Design review of a minibinder against a HicB-like antitoxin

The target was the HicB-like antitoxin of toxin-antitoxin system domain-containing protein from Desulfovibrionaceae.

Target sequence, possibly a single domain: MHYPIIIIADKARGGATIVAPDLPGLVTEGDSMEEALHNLQEAVELYLEDADHAPAPSSLDAIMNHEDVTVHGGVVAFADLDLSFLDRRPQKVTVSLPTGLLKHVDAAARKKGMTRSGFLAWSADLAMRQRRLY

Starting binder sequence: QKKEYEETYEEIIEQLFYKLLNSKYFQFVKSKRTSEFSEFYKIYDELIDMFDYLGNNPNLSYAEYRRLVLRILRYIQKLMREARRLYRKYKQ

All structures and outcomes here are computer predictions, unconfirmed by experiment.

The first mutant combined Y62L, L73M and R81Q on binder helix 4. Y62 had hydrogen-bonded to target E67, L73 had rested on target G25 and V27, and R81 had lain against target E42. Given these mutations, the model expected diminished binding, so the starting design remained the incumbent. M73 kept the same partners and Q81 moved to target L46, but L62 found no steady contact. Losing the tyrosine was a plausible cause, though it was not tested alone here.

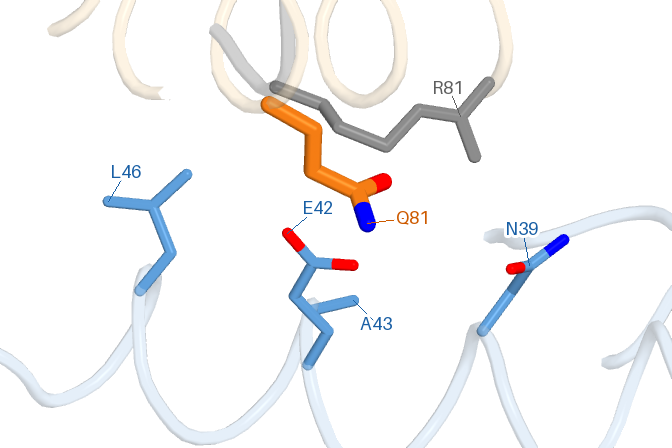
Binder R81Q is shown with target N39, E42, A43 and L46, with the old side chain gray, the new one orange and the target residues blue. Only one of the repeated predictions is pictured each time, with dashes for its possible hydrogen bonds; the description keeps to bonds found in a majority of the models.

The next mutant carried K19I, Y25H and M80V. K19 on helix 1 had hydrogen-bonded to the backbone of target Y47, Y25 on helix 2 had bonded to target E49, and M80 on helix 4 had touched target L46. Benchmarked against the incumbent, it ranked far lower for predicted binding. The model could not place it reliably, leaving no new contacts to interpret. Isoleucine cannot supply lysine's side-chain hydrogen bond, and shortening all three residues may have loosened the hold on this patch.

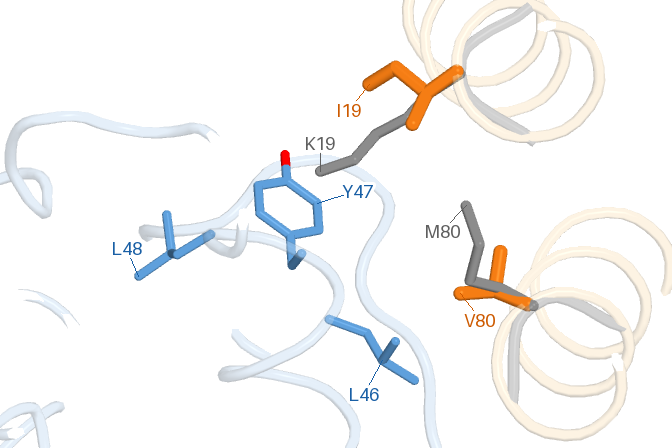
Binder K19I and M80V are overlaid on the earlier design's pose beside target L46, Y47 and L48.

Y62F removed only the hydroxyl from the tyrosine that bonded to target E67. With Y62F in place, predicted binding fell. The phenylalanine merely grazed target E67, V71 and H72, suggesting that the ring needed its hydrogen bond to stay seated.

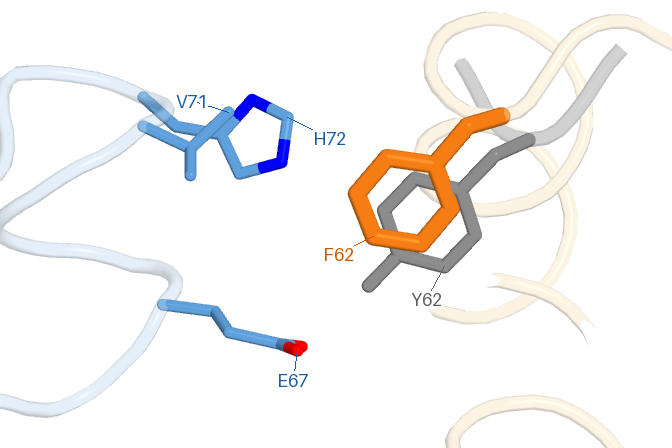
Binder Y62F is shown with target E67, V71 and H72.

L70I and R84E both lay on helix 4. L70 had brushed target V27, while R84 had formed a salt bridge with target E42 and leaned on target L46. Binding-wise, the mutant was predicted to be severely impaired, and it had no dependable bound arrangement. A glutamate facing the acidic target helix was the likelier culprit, although L70I could have contributed.

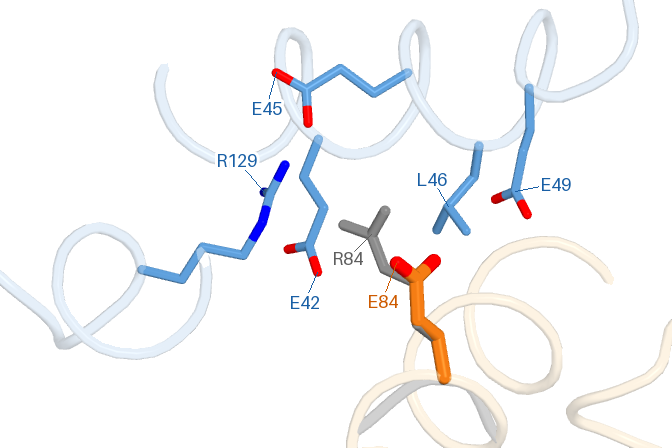
Binder R84E is overlaid on the earlier design's pose beside target E42, E45, L46, E49 and R129.

R66Y and M80L came next on the same helix. R66 had made a salt bridge to target D68 and a hydrogen bond to target H72, and M80 had touched target L46. Given this pair, the model expected improved binding, and the mutant became the incumbent. Y66 hydrogen-bonded to target D68 and lay against both D68 and H72, while L80 kept the methionine's partner. Binder Y62 and R81 also gained hydrogen bonds to target H72 and N39, respectively. The new ring may have offered a broader surface while still satisfying the aspartate, but neither mutation was isolated.

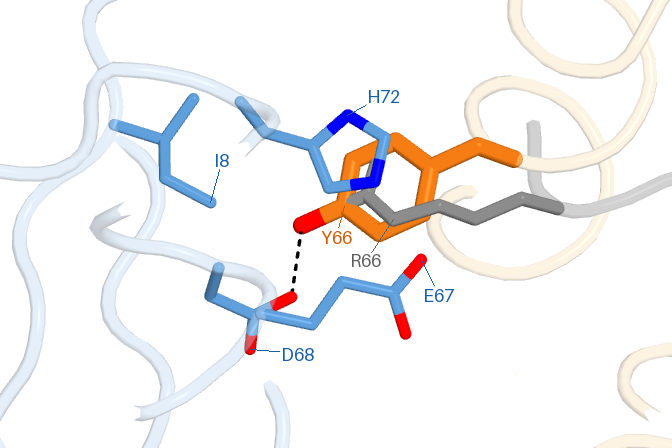
Binder R66Y is shown with target I8, E67, D68 and H72.

Q77F replaced a helix 4 glutamine whose only steady partner in the incumbent was target A43. Benchmarked against that design, it ranked higher for predicted binding and was carried forward. F77 reached target G25, L26, A43 and Y47, a largely nonpolar patch that probably suited an aromatic ring better than an amide. Elsewhere, binder K19 gained a hydrogen bond to the backbone of target L46 and binder R84 a salt bridge to target E45, although binder L80 eased away from the target.

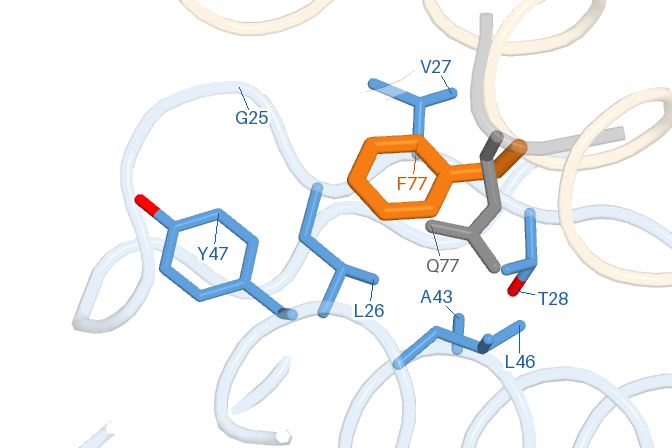
Binder Q77F is shown with target G25, L26, A43 and Y47 and their neighbors.

I12N altered a helix 1 residue that rested on target P24. With I12N in place, predicted binding stayed about level, and the incumbent was kept. N12 touched target P24 and G25, so this contact apparently did not require a hydrophobic side chain.

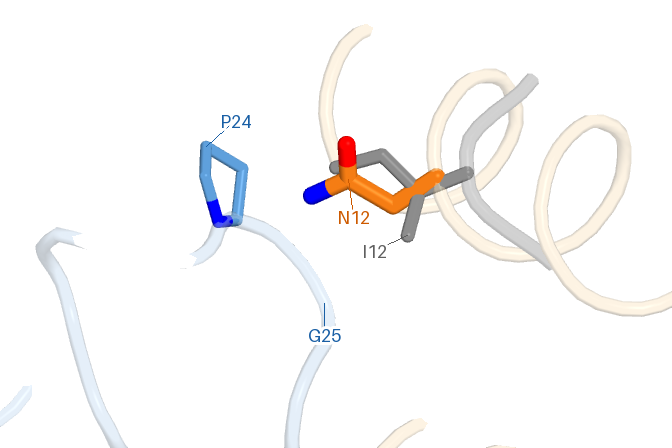
Binder I12N is shown with target P24 and G25.

Another mutant joined Q1S, L70M and R74I. The terminal Q1 had no steady partner, L70 had skimmed target I8, V19 and V27, and R74 had lain against target E29, near the like charge of target R13. Binding-wise, the mutant was predicted to be improved, and all three mutations entered the incumbent. M70 and I74 both settled on target V27, I74 also met target E29, and S1 stayed unengaged. Better nonpolar cover of the target strand and relief of charge repulsion were both reasonable explanations.

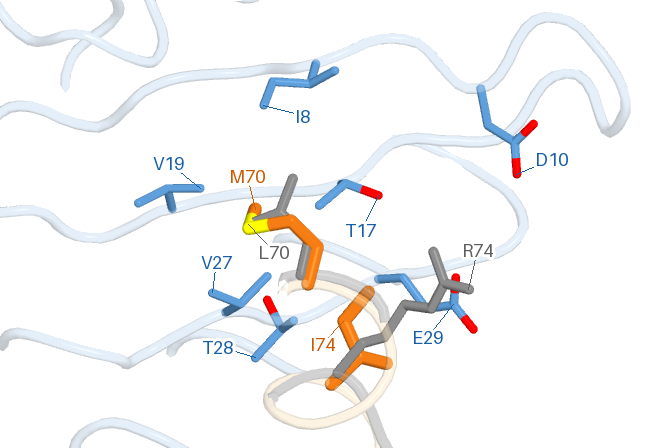
Binder R74I and L70M are shown with target residues including I8, V19, V27 and E29.

K24I and I74H changed a helix 2 lysine that grazed target E49 and the isoleucine covering target V27 and E29. Given both, the model expected diminished binding, and neither was kept. I24 had no lasting contact, while H74 hydrogen-bonded to the backbone of target E29 but left target V27. The polar bond may have been a poor trade for covering the valine, though K24I could have shared the cost.

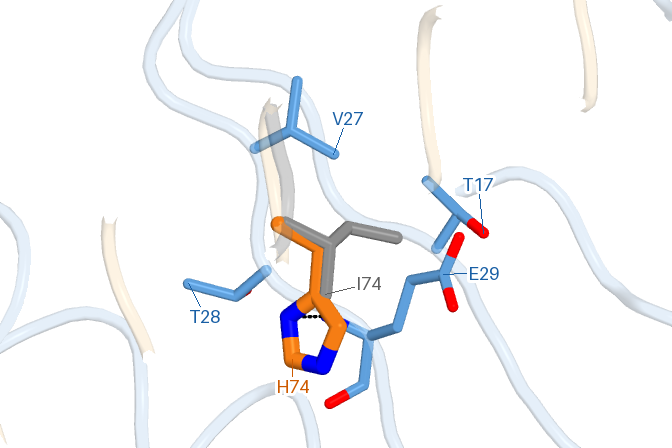
Binder I74H is shown with target T17, V27, T28 and E29.

Y25E, Y62R and R71I were tried together. Y25 had touched target L46 and bonded to target E49, Y62 had engaged target E67 and H72, and R71 had formed a salt bridge with target E29. Benchmarked against the incumbent, the mutant ranked far lower for predicted binding. E25 and I71 lost steady contact, while R62 paired with target E67. New salt bridges also appeared elsewhere, which suggested that added charge pairs could not replace the lost contacts, including the packing of both tyrosines.

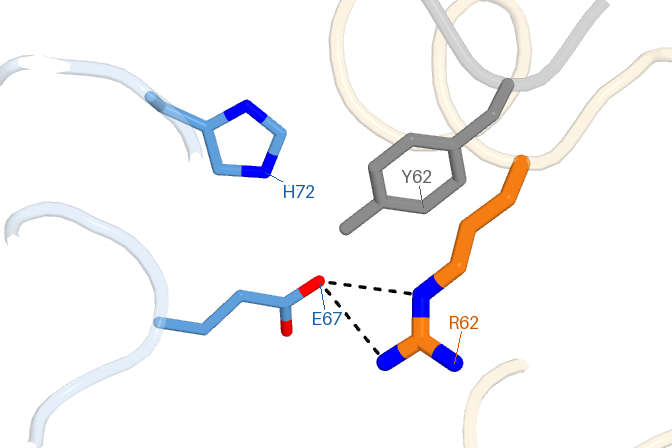
Binder Y62R is shown with target E67 and H72.

The following mutant carried Y5K, D52S and Q92N. Y5 on helix 1 had rested on target E67, D52 on helix 3 had no steady partner, and the terminal Q92 had brushed target K112. With these in place, predicted binding stayed roughly level, and the incumbent stood. K5 made only glancing contact and S52 none, while N92 touched target W122 and bonded through its backbone to target K112. These peripheral changes either mattered little or offset one another.

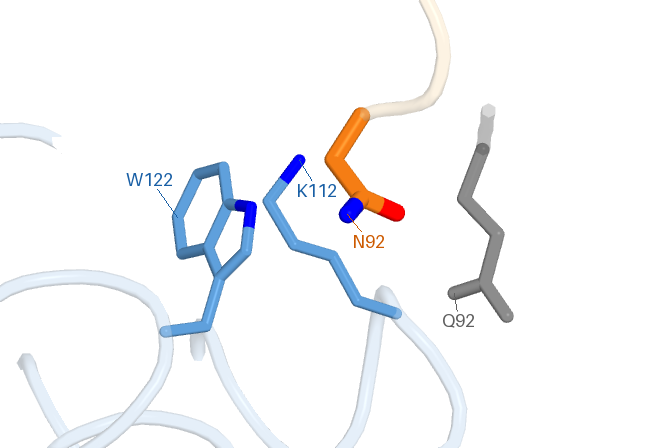
Binder Q92N is shown with target K112 and W122.

F77W, L80F and R88K ran along helix 4. F77 had covered target G25, L26, A43 and Y47, L80 had skimmed target L46, and R88 had paired with target D125. Binding-wise, the mutant was predicted to be essentially unchanged, and it was not adopted. W77 occupied the same patch and hydrogen-bonded to the backbone of target G25, F80 met target L46, and K88 kept the salt bridge. Binder K19 lost its bond to the backbone of target L46. The site seemed to accept larger rings without a net benefit.

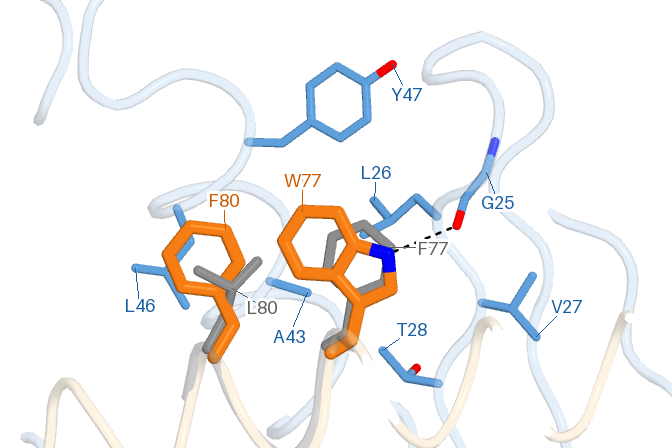
Binder F77W and L80F are shown with target residues including G25, L26, A43, L46 and Y47.

Y9R changed a helix 1 tyrosine in faint contact with target D68. Given Y9R, the model expected about the same binding, and the incumbent remained. R9 only grazed target H66 and D68, probably lying too far out to form a useful salt bridge.

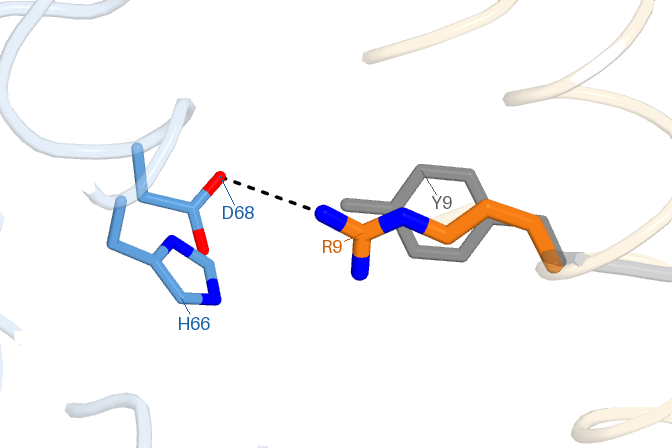
Binder Y9R is shown with target H66 and D68.

L73I and I74L exchanged neighboring isomers, of which L73 had covered target G25 and V27, and I74 target V27 and E29. Benchmarked against the incumbent, the mutant ranked far lower for predicted binding. L74 kept its partners and added target T28, but I73 lost target G25, and binder I12, K19 and Y66 also shed contacts. Branching nearer the backbone at position 73 may have disturbed a close fit over the glycine, although the swap at 74 could not be excluded.

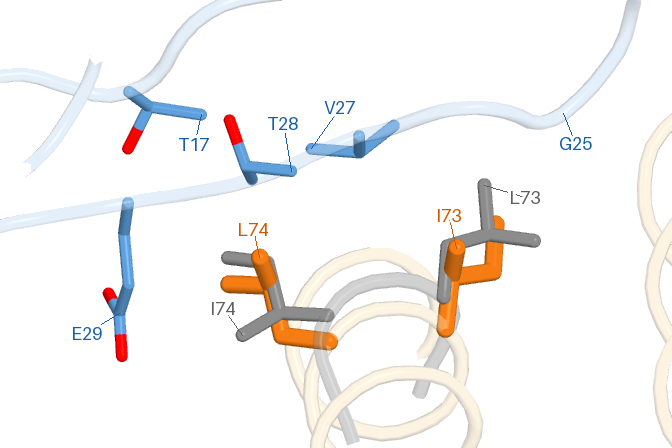
Binder I74L and L73I are shown with target T17, G25, V27, T28 and E29.

Y5K and Q92N returned alongside I74A. Y5 had touched target E67, Q92 had grazed target K112, and I74 had covered target V27 and E29. With all three in place, predicted binding stayed about level, and none was retained. A74 still reached both partners, K5 formed a salt bridge with target E67, and N92 bonded to target K112, while binder M70 left target V27. Bulk at position 74 therefore seemed dispensable, unless the other gains masked a loss.

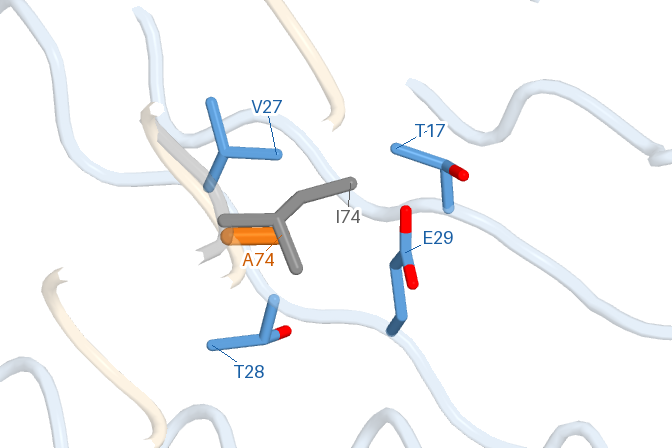
Binder I74A is shown with target T17, V27, T28 and E29.

Y62D, I74T and R84M spanned helix 4. Y62 had engaged target E67 and H72, I74 had covered target V27 and E29, and R84 had paired with target E45 while leaning on target L46. Binding-wise, the mutant was predicted to be greatly impaired. D62 had no steady partner, perhaps repelled by target E67, T74 lost target V27, and M84 touched target E42 and L46 without a salt bridge. Any of these losses could have contributed.

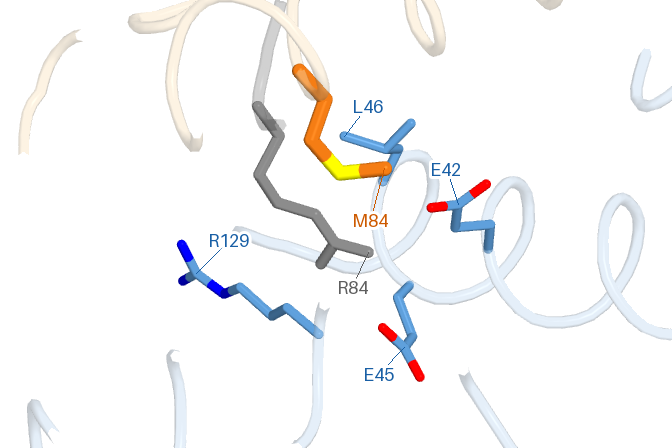
Binder R84M is shown with target E42, E45, L46 and R129.

R84L alone replaced the arginine that paired with target E45 and lay on target L46, near target R129. Given R84L, the model expected diminished binding. L84 kept contact with target L46 but lost the salt bridge, and binder Y5 and F77 slipped off target E67 and G25, respectively. The charge pair appeared to be worth more than any relief from repulsion by target R129.

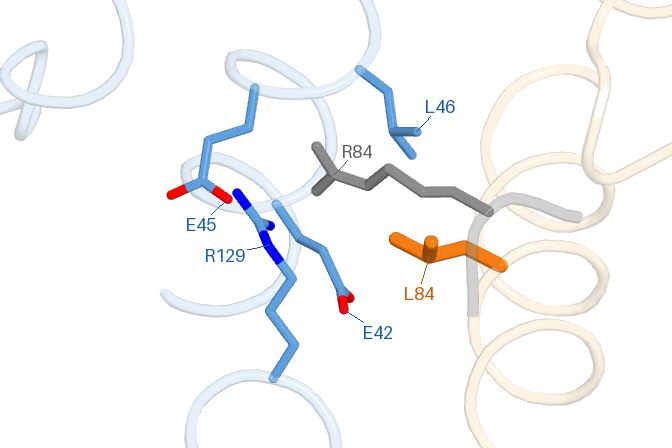
Binder R84L is shown with target E42, E45, L46 and R129.

The best design overall carried Q1S, R66Y, L70M, R74I, Q77F and M80L. It ranked far above the start for predicted binding, and its interface was modelled with confidence.

Final binder sequence: SKKEYEETYEEIIEQLFYKLLNSKYFQFVKSKRTSEFSEFYKIYDELIDMFDYLGNNPNLSYAEYYRLVMRILIYIFKLLREARRLYRKYKQ

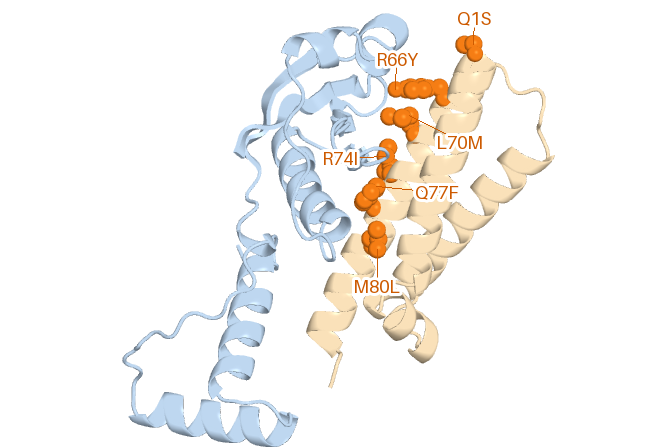
The whole final complex is shown with the target pale blue, the binder pale orange and the side chains that differ from the start as orange spheres.

The predictions favored a binder whose helix 4 presented a nonpolar center between polar anchors. Single mutations gave the firmest evidence, supporting an aromatic ring at binder position 77 over target G25, L26, A43 and Y47, a tyrosine at 62 bonding to target E67, and an arginine at 84 facing target E42 and E45. Combined mutations suggested tyrosine at 66 against target D68 and H72, leucine at 73 over target G25, and nonpolar residues at 70 and 74 on target V27. They also favored keeping binder K19 and Y25 as hydrogen-bond donors to target L46, Y47 and E49.

Binder positions 5, 9, 12, 52 and 92 tolerated the substitutions tried, as did 80 with a larger nonpolar residue and 88 with its positive charge preserved for target D125. The predictions disfavored replacing the tyrosine at 62 or removing the positive charge at 84 and, less certainly, placing polar residues at 74, shortening 19 and 25, or exchanging the leucine and isoleucine at 73 and 74.